# Substitutions in a minibinder against a Corynebacterium DUF6457 protein

The starting design was a 63-residue minibinder that laid two helices against a DUF6457 domain-containing protein from Corynebacterium.

Target: MRGRMLVSDQDTEADRMDRMYEWLGVVCDEFDIDRELLDAVVPQLLDLTRDVAHGPSRPAAPMTAFLLGIAATRGERATDGTVAAETDTAALARRVLAGATRLQEMIAKEY

Starting design: QSSSIFKNEDDIRLLVLIMFLLGVAIVREERRRNGGGEVDERVISSGFSIVLRLSFFLFDDDQ

Co-folded model of the target and the binder:
Amino acid sequence: MRGRMLVSDQDTEADRMDRMYEWLGVVCDEFDIDRELLDAVVPQLLDLTRDVAHGPSRPAAPMTAFLLGIAATRGERATDGTVAAETDTAALARRVLAGATRLQEMIAKEY
Amino acid sequence: QSSSIFKNEDDIRLLVLIMFLLGVAIVREERRRNGGGEVDERVISSGFSIVLRLSFFLFDDDQ
């Protein structure tokens, strides 16, 4: 199967993920966001999305992700002067993963 | 209806990740514009309201 010659008439999970990552890379470039962030957080953000959609509601998933991006990035100010060993992207990714984990724990308790 | 189910899951995934990246970008842009100052809470609240409206509008068509 040569993906170029065959239009994905029966899309696989891997094909959809590849196209998603490719587009998100373009978006990252526009926003000046390191693509390494995607590699670190996307799997858990998708897990969070599933939990939010099946617990609270489907429309809540993008709202949750938006707030998580805001909250994690606001934490960058707290680390600029005191935390020196970790890259900005790695520090951001860790805050995103920690926030997503906390939200998933809250959903598990409530739903 | 079943093809809507598959498209809706992919649409949710993409929308979620775009909104996450937008949240990151908004805070970084606000810091750049404000010379590194505190991000205005009204900007965050307005963004949340827009995402809320868009999410309900898009997902209501799936029911």

Helix 1 made most of the interface, resting hydrophobic side chains on the target's helices, with salt bridges near either end. Helix 2 followed the target from Pro59 to Arg74. All structures and binding effects described here were predicted by computer, not measured at the bench.

## Round 1: Leu15Phe and Glu29Arg

In helix 1, Leu15 touched target Pro62, while Glu29 had no lasting partner. The variant ranked far better and became the working design. Phe15 stayed on Pro62, and binder Leu14 gained contact with target Trp23 and Leu24. Arg29 found no steady partner, and the contacts did not reveal which substitution mattered.

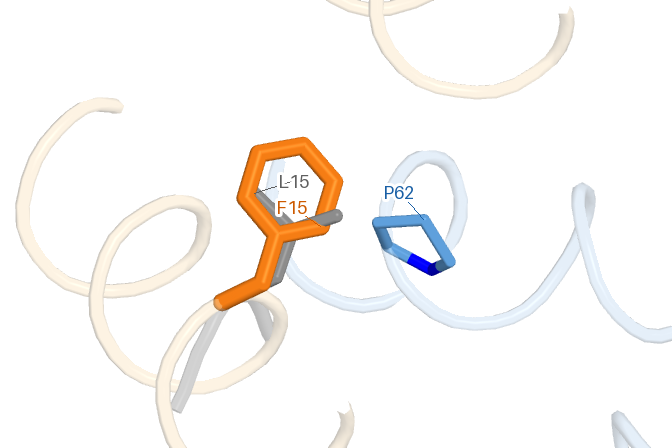
Leu15Phe beside target Pro62, with the old side chain gray, the new one orange and the target blue. Here and below, any dashes link polar atoms that lie close in one sampled model; the discussion ignores those that don't recur across predictions.

## Round 2: Val51Ala and Ser55Ala

In helix 2, Val51 lay against target Met63 and Phe66, and Ser55 against target Pro59. Predicted binding was greatly reduced, and the pair was dropped. Both alanines reached only Met63. Shortening the valine probably removed useful hydrophobic cover from Phe66, though Ser55Ala may have contributed.

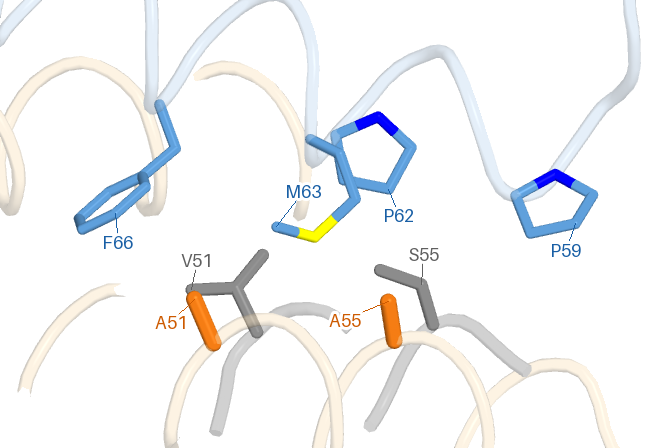
Val51Ala and Ser55Ala with target Pro59, Pro62, Met63 and Phe66.

## Round 3: Phe15Ile, Gly36Ala and Phe48Tyr

Phe15 touched target Pro62, loop residue Gly36 made a backbone hydrogen bond to target Arg77, and Phe48 in helix 2 met target Met63, Phe66 and Leu67. This variant scored far below the working design and was set aside. Ile15 kept Pro62, but Ala36 lost the hydrogen bond and Tyr48 lost Phe66. A hydroxyl may suit that nonpolar patch poorly, or the loop may need glycine's flexibility.

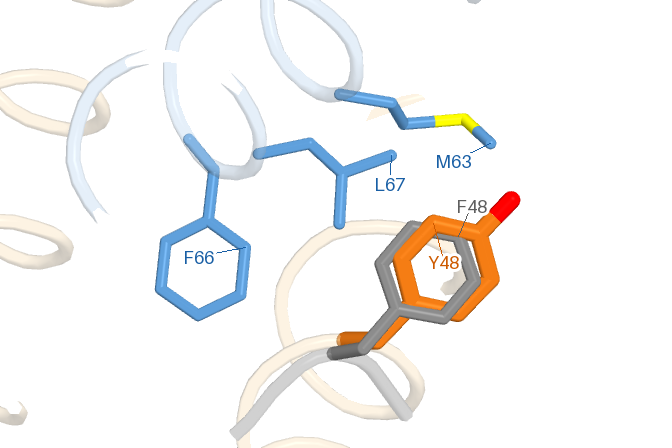
Phe48Tyr with target Met63, Phe66 and Leu67.

## Round 4: Ile44Trp, Phe48Tyr and Leu52Tyr

Along helix 2, Ile44 contacted target Ile70 and Arg74, while Phe48 and Leu52 shared the patch around target Met63. The result was a much poorer predicted binder and was not kept. Trp44 still reached Ile70, but neither tyrosine held a contact, and binder Glu41 lost its salt bridge to Arg74. Together, the larger rings probably displaced the helix.

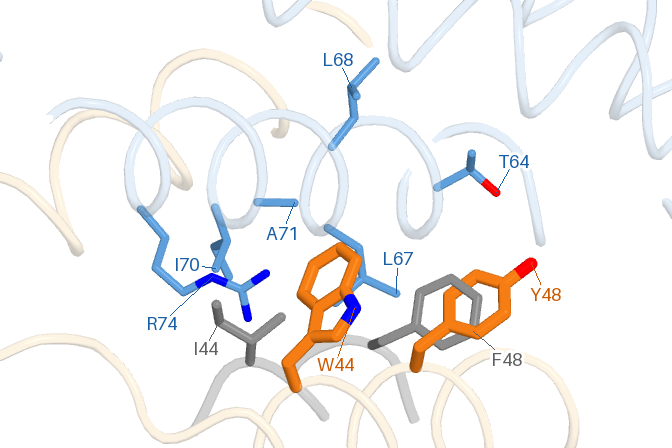
Ile44Trp and Phe48Tyr near target Leu67, Ile70 and Arg74, with the old binder overlaid on the new pose.

## Round 5: Val16His, Met19Asn and Ile44Asp

In helix 1, Val16 sat among target Thr49, Ala61 and Pro62, and Met19 also touched Pro62. Ile44 met target Ile70 and Arg74. The combination was predicted to be very harmful and was discarded. Although His16 hydrogen-bonded to Thr49, Asp44 lost both partners and binder Phe48 left target Met63 and Leu67. Polar groups are costly to strip of water, which may explain their poor fit on this largely hydrophobic surface.

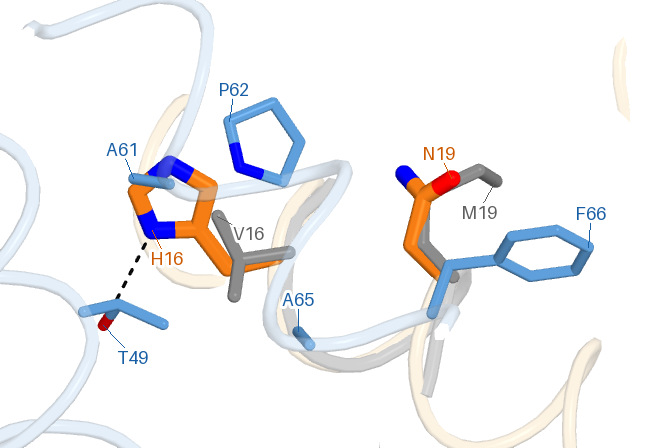
Val16His and Met19Asn with target Thr49, Ala61, Pro62 and Phe66.

## Round 6: Val24Tyr and Ser55Phe

Val24 in helix 1 rested on target Ile33 and Gly69, and Ser55 on target Pro59. The pair ranked far worse, so the working design stood. Tyr24 reached target Leu37, Thr73 and Leu92, and Phe55 added target Pro62 and Met63. However, binder Phe20 lost Leu37 and binder Leu21 lost target Val27, suggesting that the new contacts came at the expense of existing packing.

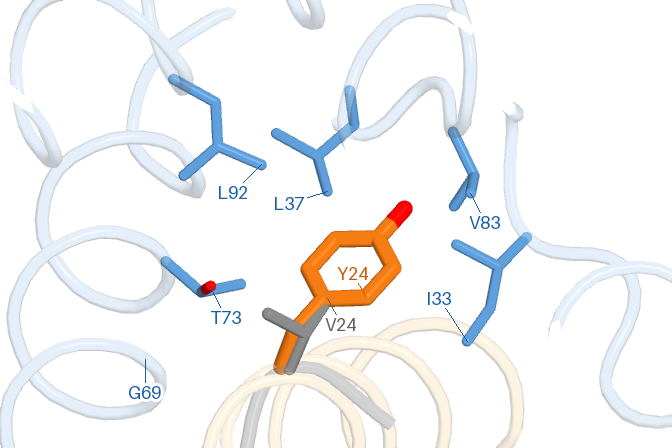
Val24Tyr with target Ile33, Leu37, Gly69, Thr73 and Leu92.

## Round 7: Phe20Arg and Val24Ala

Phe20, midway along helix 1, filled a pocket of target Leu37, Val41, Leu45, Ala65, Gly69 and Val96, with Val24 nearby on target Ile33. Predicted binding was sharply reduced, and neither substitution was retained. The variant could not be placed reliably on the target, so its contacts were unknown. Putting a charge into a nonpolar pocket was the likeliest cause, though it was not tested alone.

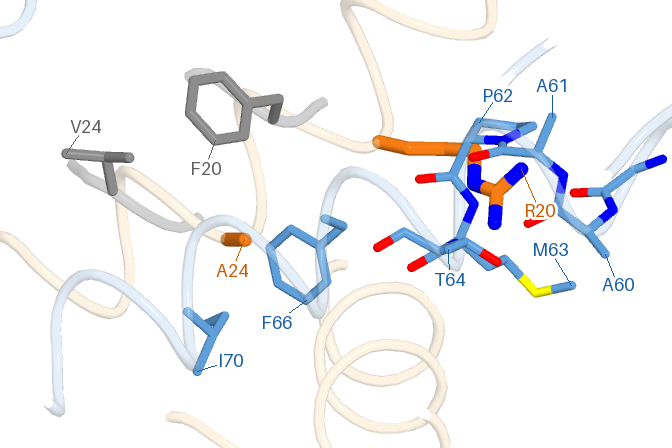
Phe20Arg and Val24Ala overlaid on the earlier design's pose, with target Pro62, Met63, Phe66 and Ile70.

## Round 8: Phe6Ile, Ile12Glu and Leu52Lys

Phe6 in the opening loop had no stable contact, Ile12 in helix 1 grazed target Arg58, and Leu52 touched target Met63. The variant scored above the working design and replaced it. Glu12 formed a salt bridge with Arg58, Ile6 brushed the same arginine, and Lys52 kept Met63. The new charge pair was a plausible source of the gain, but the three effects could not be separated.

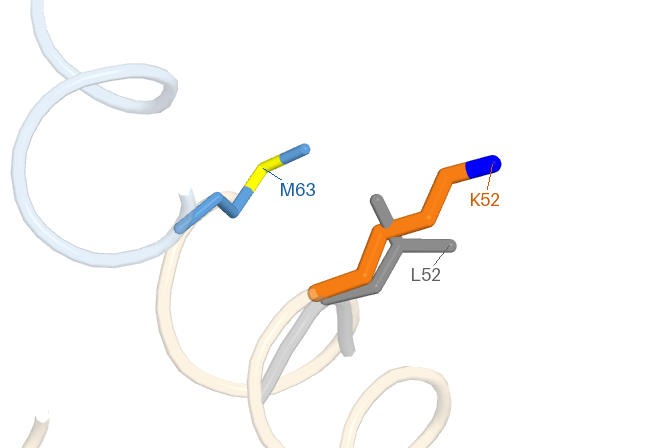
Leu52Lys beside target Met63.

## Round 9: Leu22Phe and Asp61His

Leu22 in helix 1 leaned on target Phe66, and Asp61 in the tail formed a salt bridge with target Arg58. Predicted binding was essentially unchanged, and the working design stayed. Phe22 kept Phe66, while His61 lost the bridge. That bridge may have been dispensable because binder Glu12 also paired with Arg58.

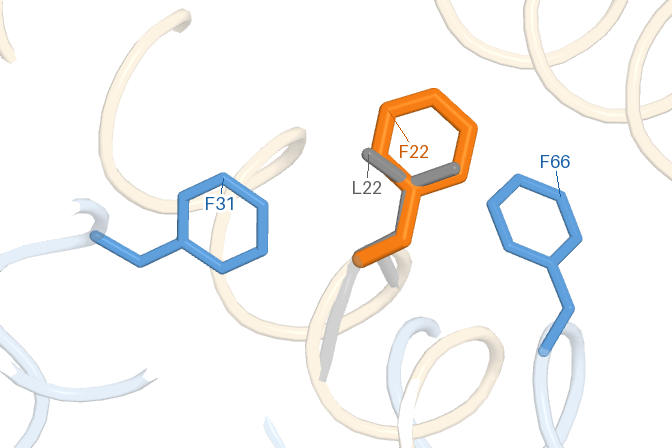
Leu22Phe with target Phe31 and Phe66.

## Round 10: Val27His and Phe59Ile

Binder Val27 in helix 1 met target Ile70, Thr73 and Arg74. Phe59 in helix 2 covered target Arg58, Pro59 and Pro62 and made a backbone hydrogen bond to Arg58. This much poorer predicted binder was dropped. His27 kept the same neighbors, but Ile59 lost all steady contact. Isoleucine's branching near the backbone may have suited this helix end poorly, and histidine's polarity could have added a cost.

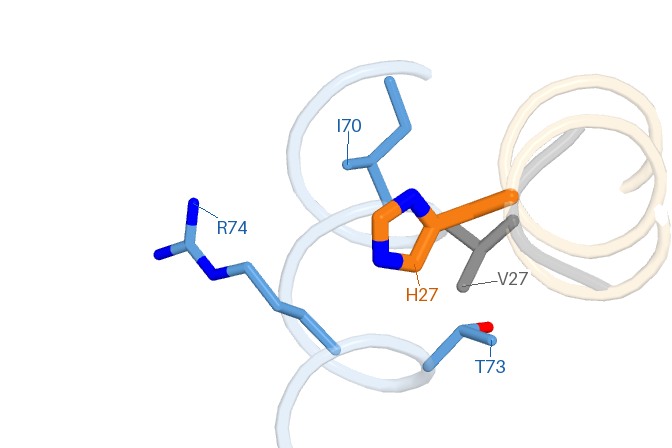
Val27His with target Ile70, Thr73 and Arg74.

## Round 11: Glu9Ile and Val24Arg

Glu9, early in helix 1, had no regular partner, while Val24 touched target Ile33 and Gly69. The pair was predicted to be harmless but was not adopted. Ile9 stayed free. Arg24 lay along target Ile33, Thr73 and Leu92 and paired with target Glu76, while binder Arg28 switched from Glu76 to target Asp32. A charge was probably tolerated here because an opposite charge lay within reach.

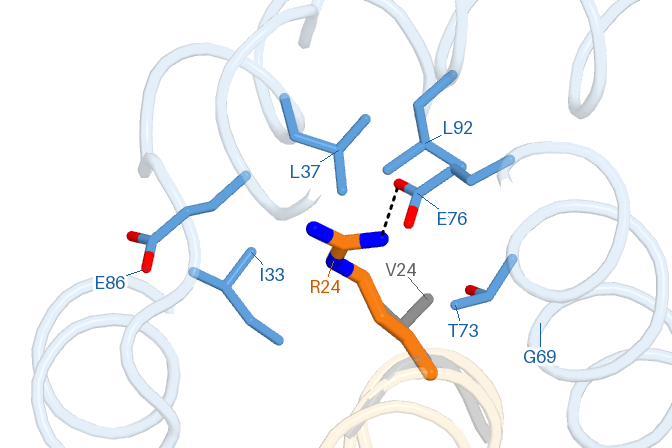
Val24Arg with target Ile33, Thr73, Glu76 and Leu92.

## Round 12: Gly47Ala and Phe59Leu

In helix 2, Gly47 only skimmed target Phe66, and Phe59 covered target Arg58, Pro59 and Pro62. Predicted binding improved, and both substitutions entered the working design. Ala47 settled against Phe66, while Leu59 preserved the phenylalanine's contacts, including the backbone hydrogen bond. Alanine adds a methyl group and favors helices more than glycine does, so it may have helped, though the leucine could share the credit.

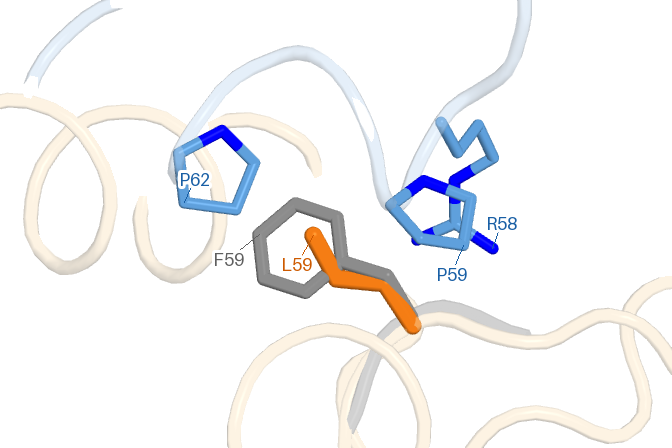
Phe59Leu with target Arg58, Pro59 and Pro62.

## Round 13: Ala25Ile and Glu41Tyr

Ala25 in helix 1 touched target Phe31, and Glu41 in helix 2 paired with target Arg74. The variant ranked about level with the working design, which was retained. Ile25 added target Ile33, but binder Leu21 lost both Phe31 and Ile33. Tyr41 made no lasting contact, and binder Glu38 took over the salt bridge. Gains and losses apparently balanced.

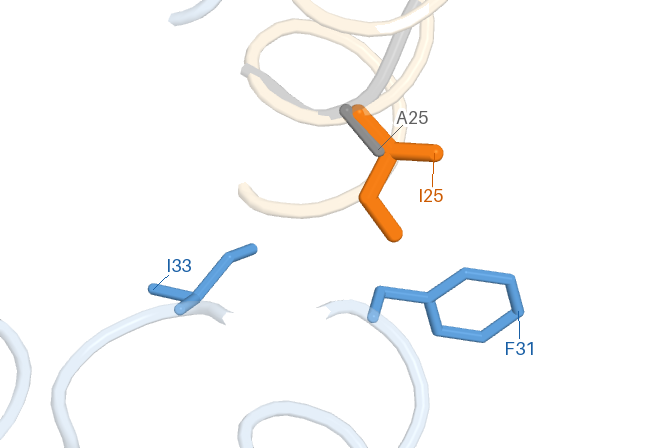
Ala25Ile with target Phe31 and Ile33.

## Round 14: Leu21Ala and Val24Thr

Leu21 in helix 1 nestled among target Val27, Cys28, Phe31, Ile33 and Leu38, and Val24 met target Ile33 and Gly69. The pair ranked worse and was left behind. Ala21 scarcely reached Ile33, and Thr24 lost Gly69. An underfilled hydrophobic pocket was a likely cause, perhaps compounded by threonine's hydroxyl.

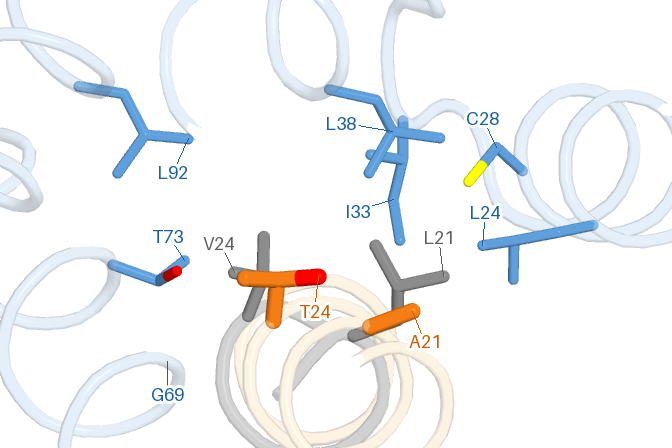
Leu21Ala and Val24Thr with target Cys28, Ile33, Leu38 and Gly69.

## Round 15: Glu9Pro and Phe15Leu

Glu9 lightly touched target Arg50, and Phe15 rested on target Pro62. Predicted binding was about the same, and the working design was kept. Pro9 had no steady contact, and proline is often tolerated near the start of a helix. Leu15 held Pro62, suggesting that the ring introduced in round 1 was not essential in this setting.

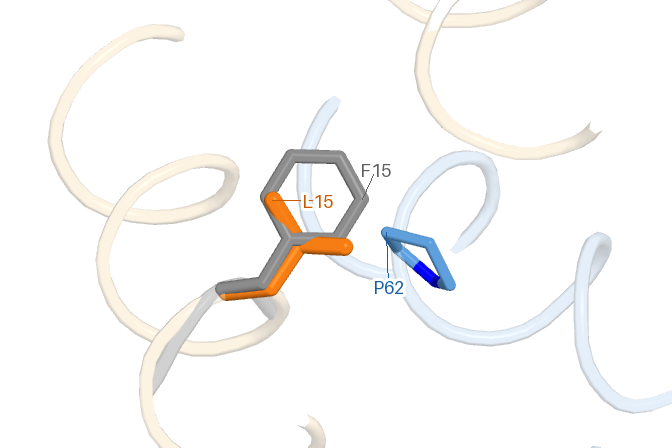
Phe15Leu beside target Pro62.

## Round 16: Leu17Ala and Arg32Glu

In helix 1, Leu17 contacted target Met20, Leu24, Val42, Leu45 and Leu46, while Arg32 grazed target Asp32 and Glu86. The substitutions were predicted to be harmless together but were not carried forward. Ala17 retained only Leu24, and Glu32 had no stable partner. The contacts did not explain why losing so much packing made so little difference.

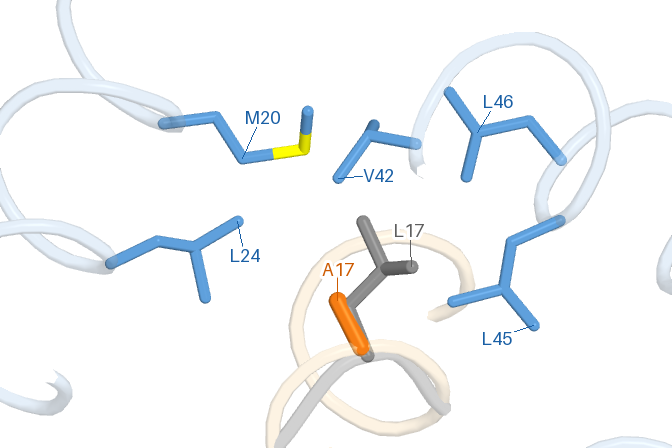
Leu17Ala with target Met20, Leu24, Val42, Leu45 and Leu46.

## The final design and the target's preferences

The best design was the one from round 12, which ranked far better than the start and had a confidently predicted interface. It carried Phe6Ile, Ile12Glu, Leu15Phe, Glu29Arg, Gly47Ala, Leu52Lys and Phe59Leu.

Final design: QSSSIIKNEDDERLFVLIMFLLGVAIVRRERRRNGGGEVDERVISSAFSIVKRLSFFLLDDDQ

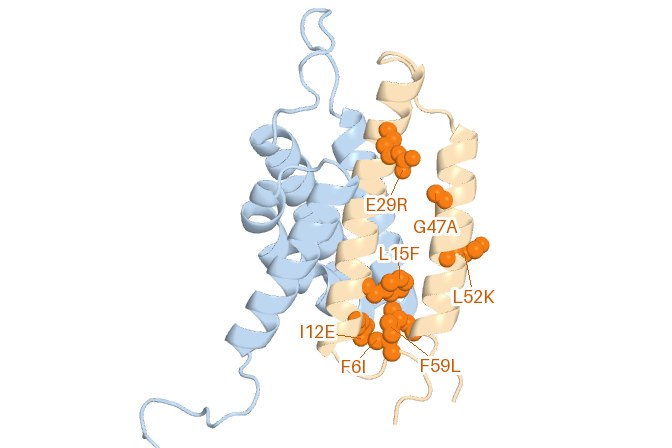
The final complex, with the target pale blue, the binder pale orange and side chains that differ from the start as orange spheres.

Because substitutions always came in groups, preferences at single positions remain inferences. On binder helix 1, the predictions favored a hydrophobic face, with Phe20 and Leu21 filling their pockets and Val16, Met19 and Val27 alongside. On helix 2, they favored nonpolar Ile44, Ala47, Phe48 and Val51 over target Met63, Phe66, Leu67 and Ile70. Around target Arg58, they favored glutamate at binder position 12 and leucine or phenylalanine at 59. Binder positions 15, 17, 22, 25 and 41 were more forgiving, and 24 accepted an arginine that could reach target Glu76.

The predictions argued against a charge at binder position 20, polar replacements at 16, 19, 27 and 44, and shrinking 21 or 51 to alanine. They also disfavored variants that added bulky rings along helix 2 or put tyrosine at 48. Overall, they favored closely fitted nonpolar side chains in the center and complementary charges at the edges.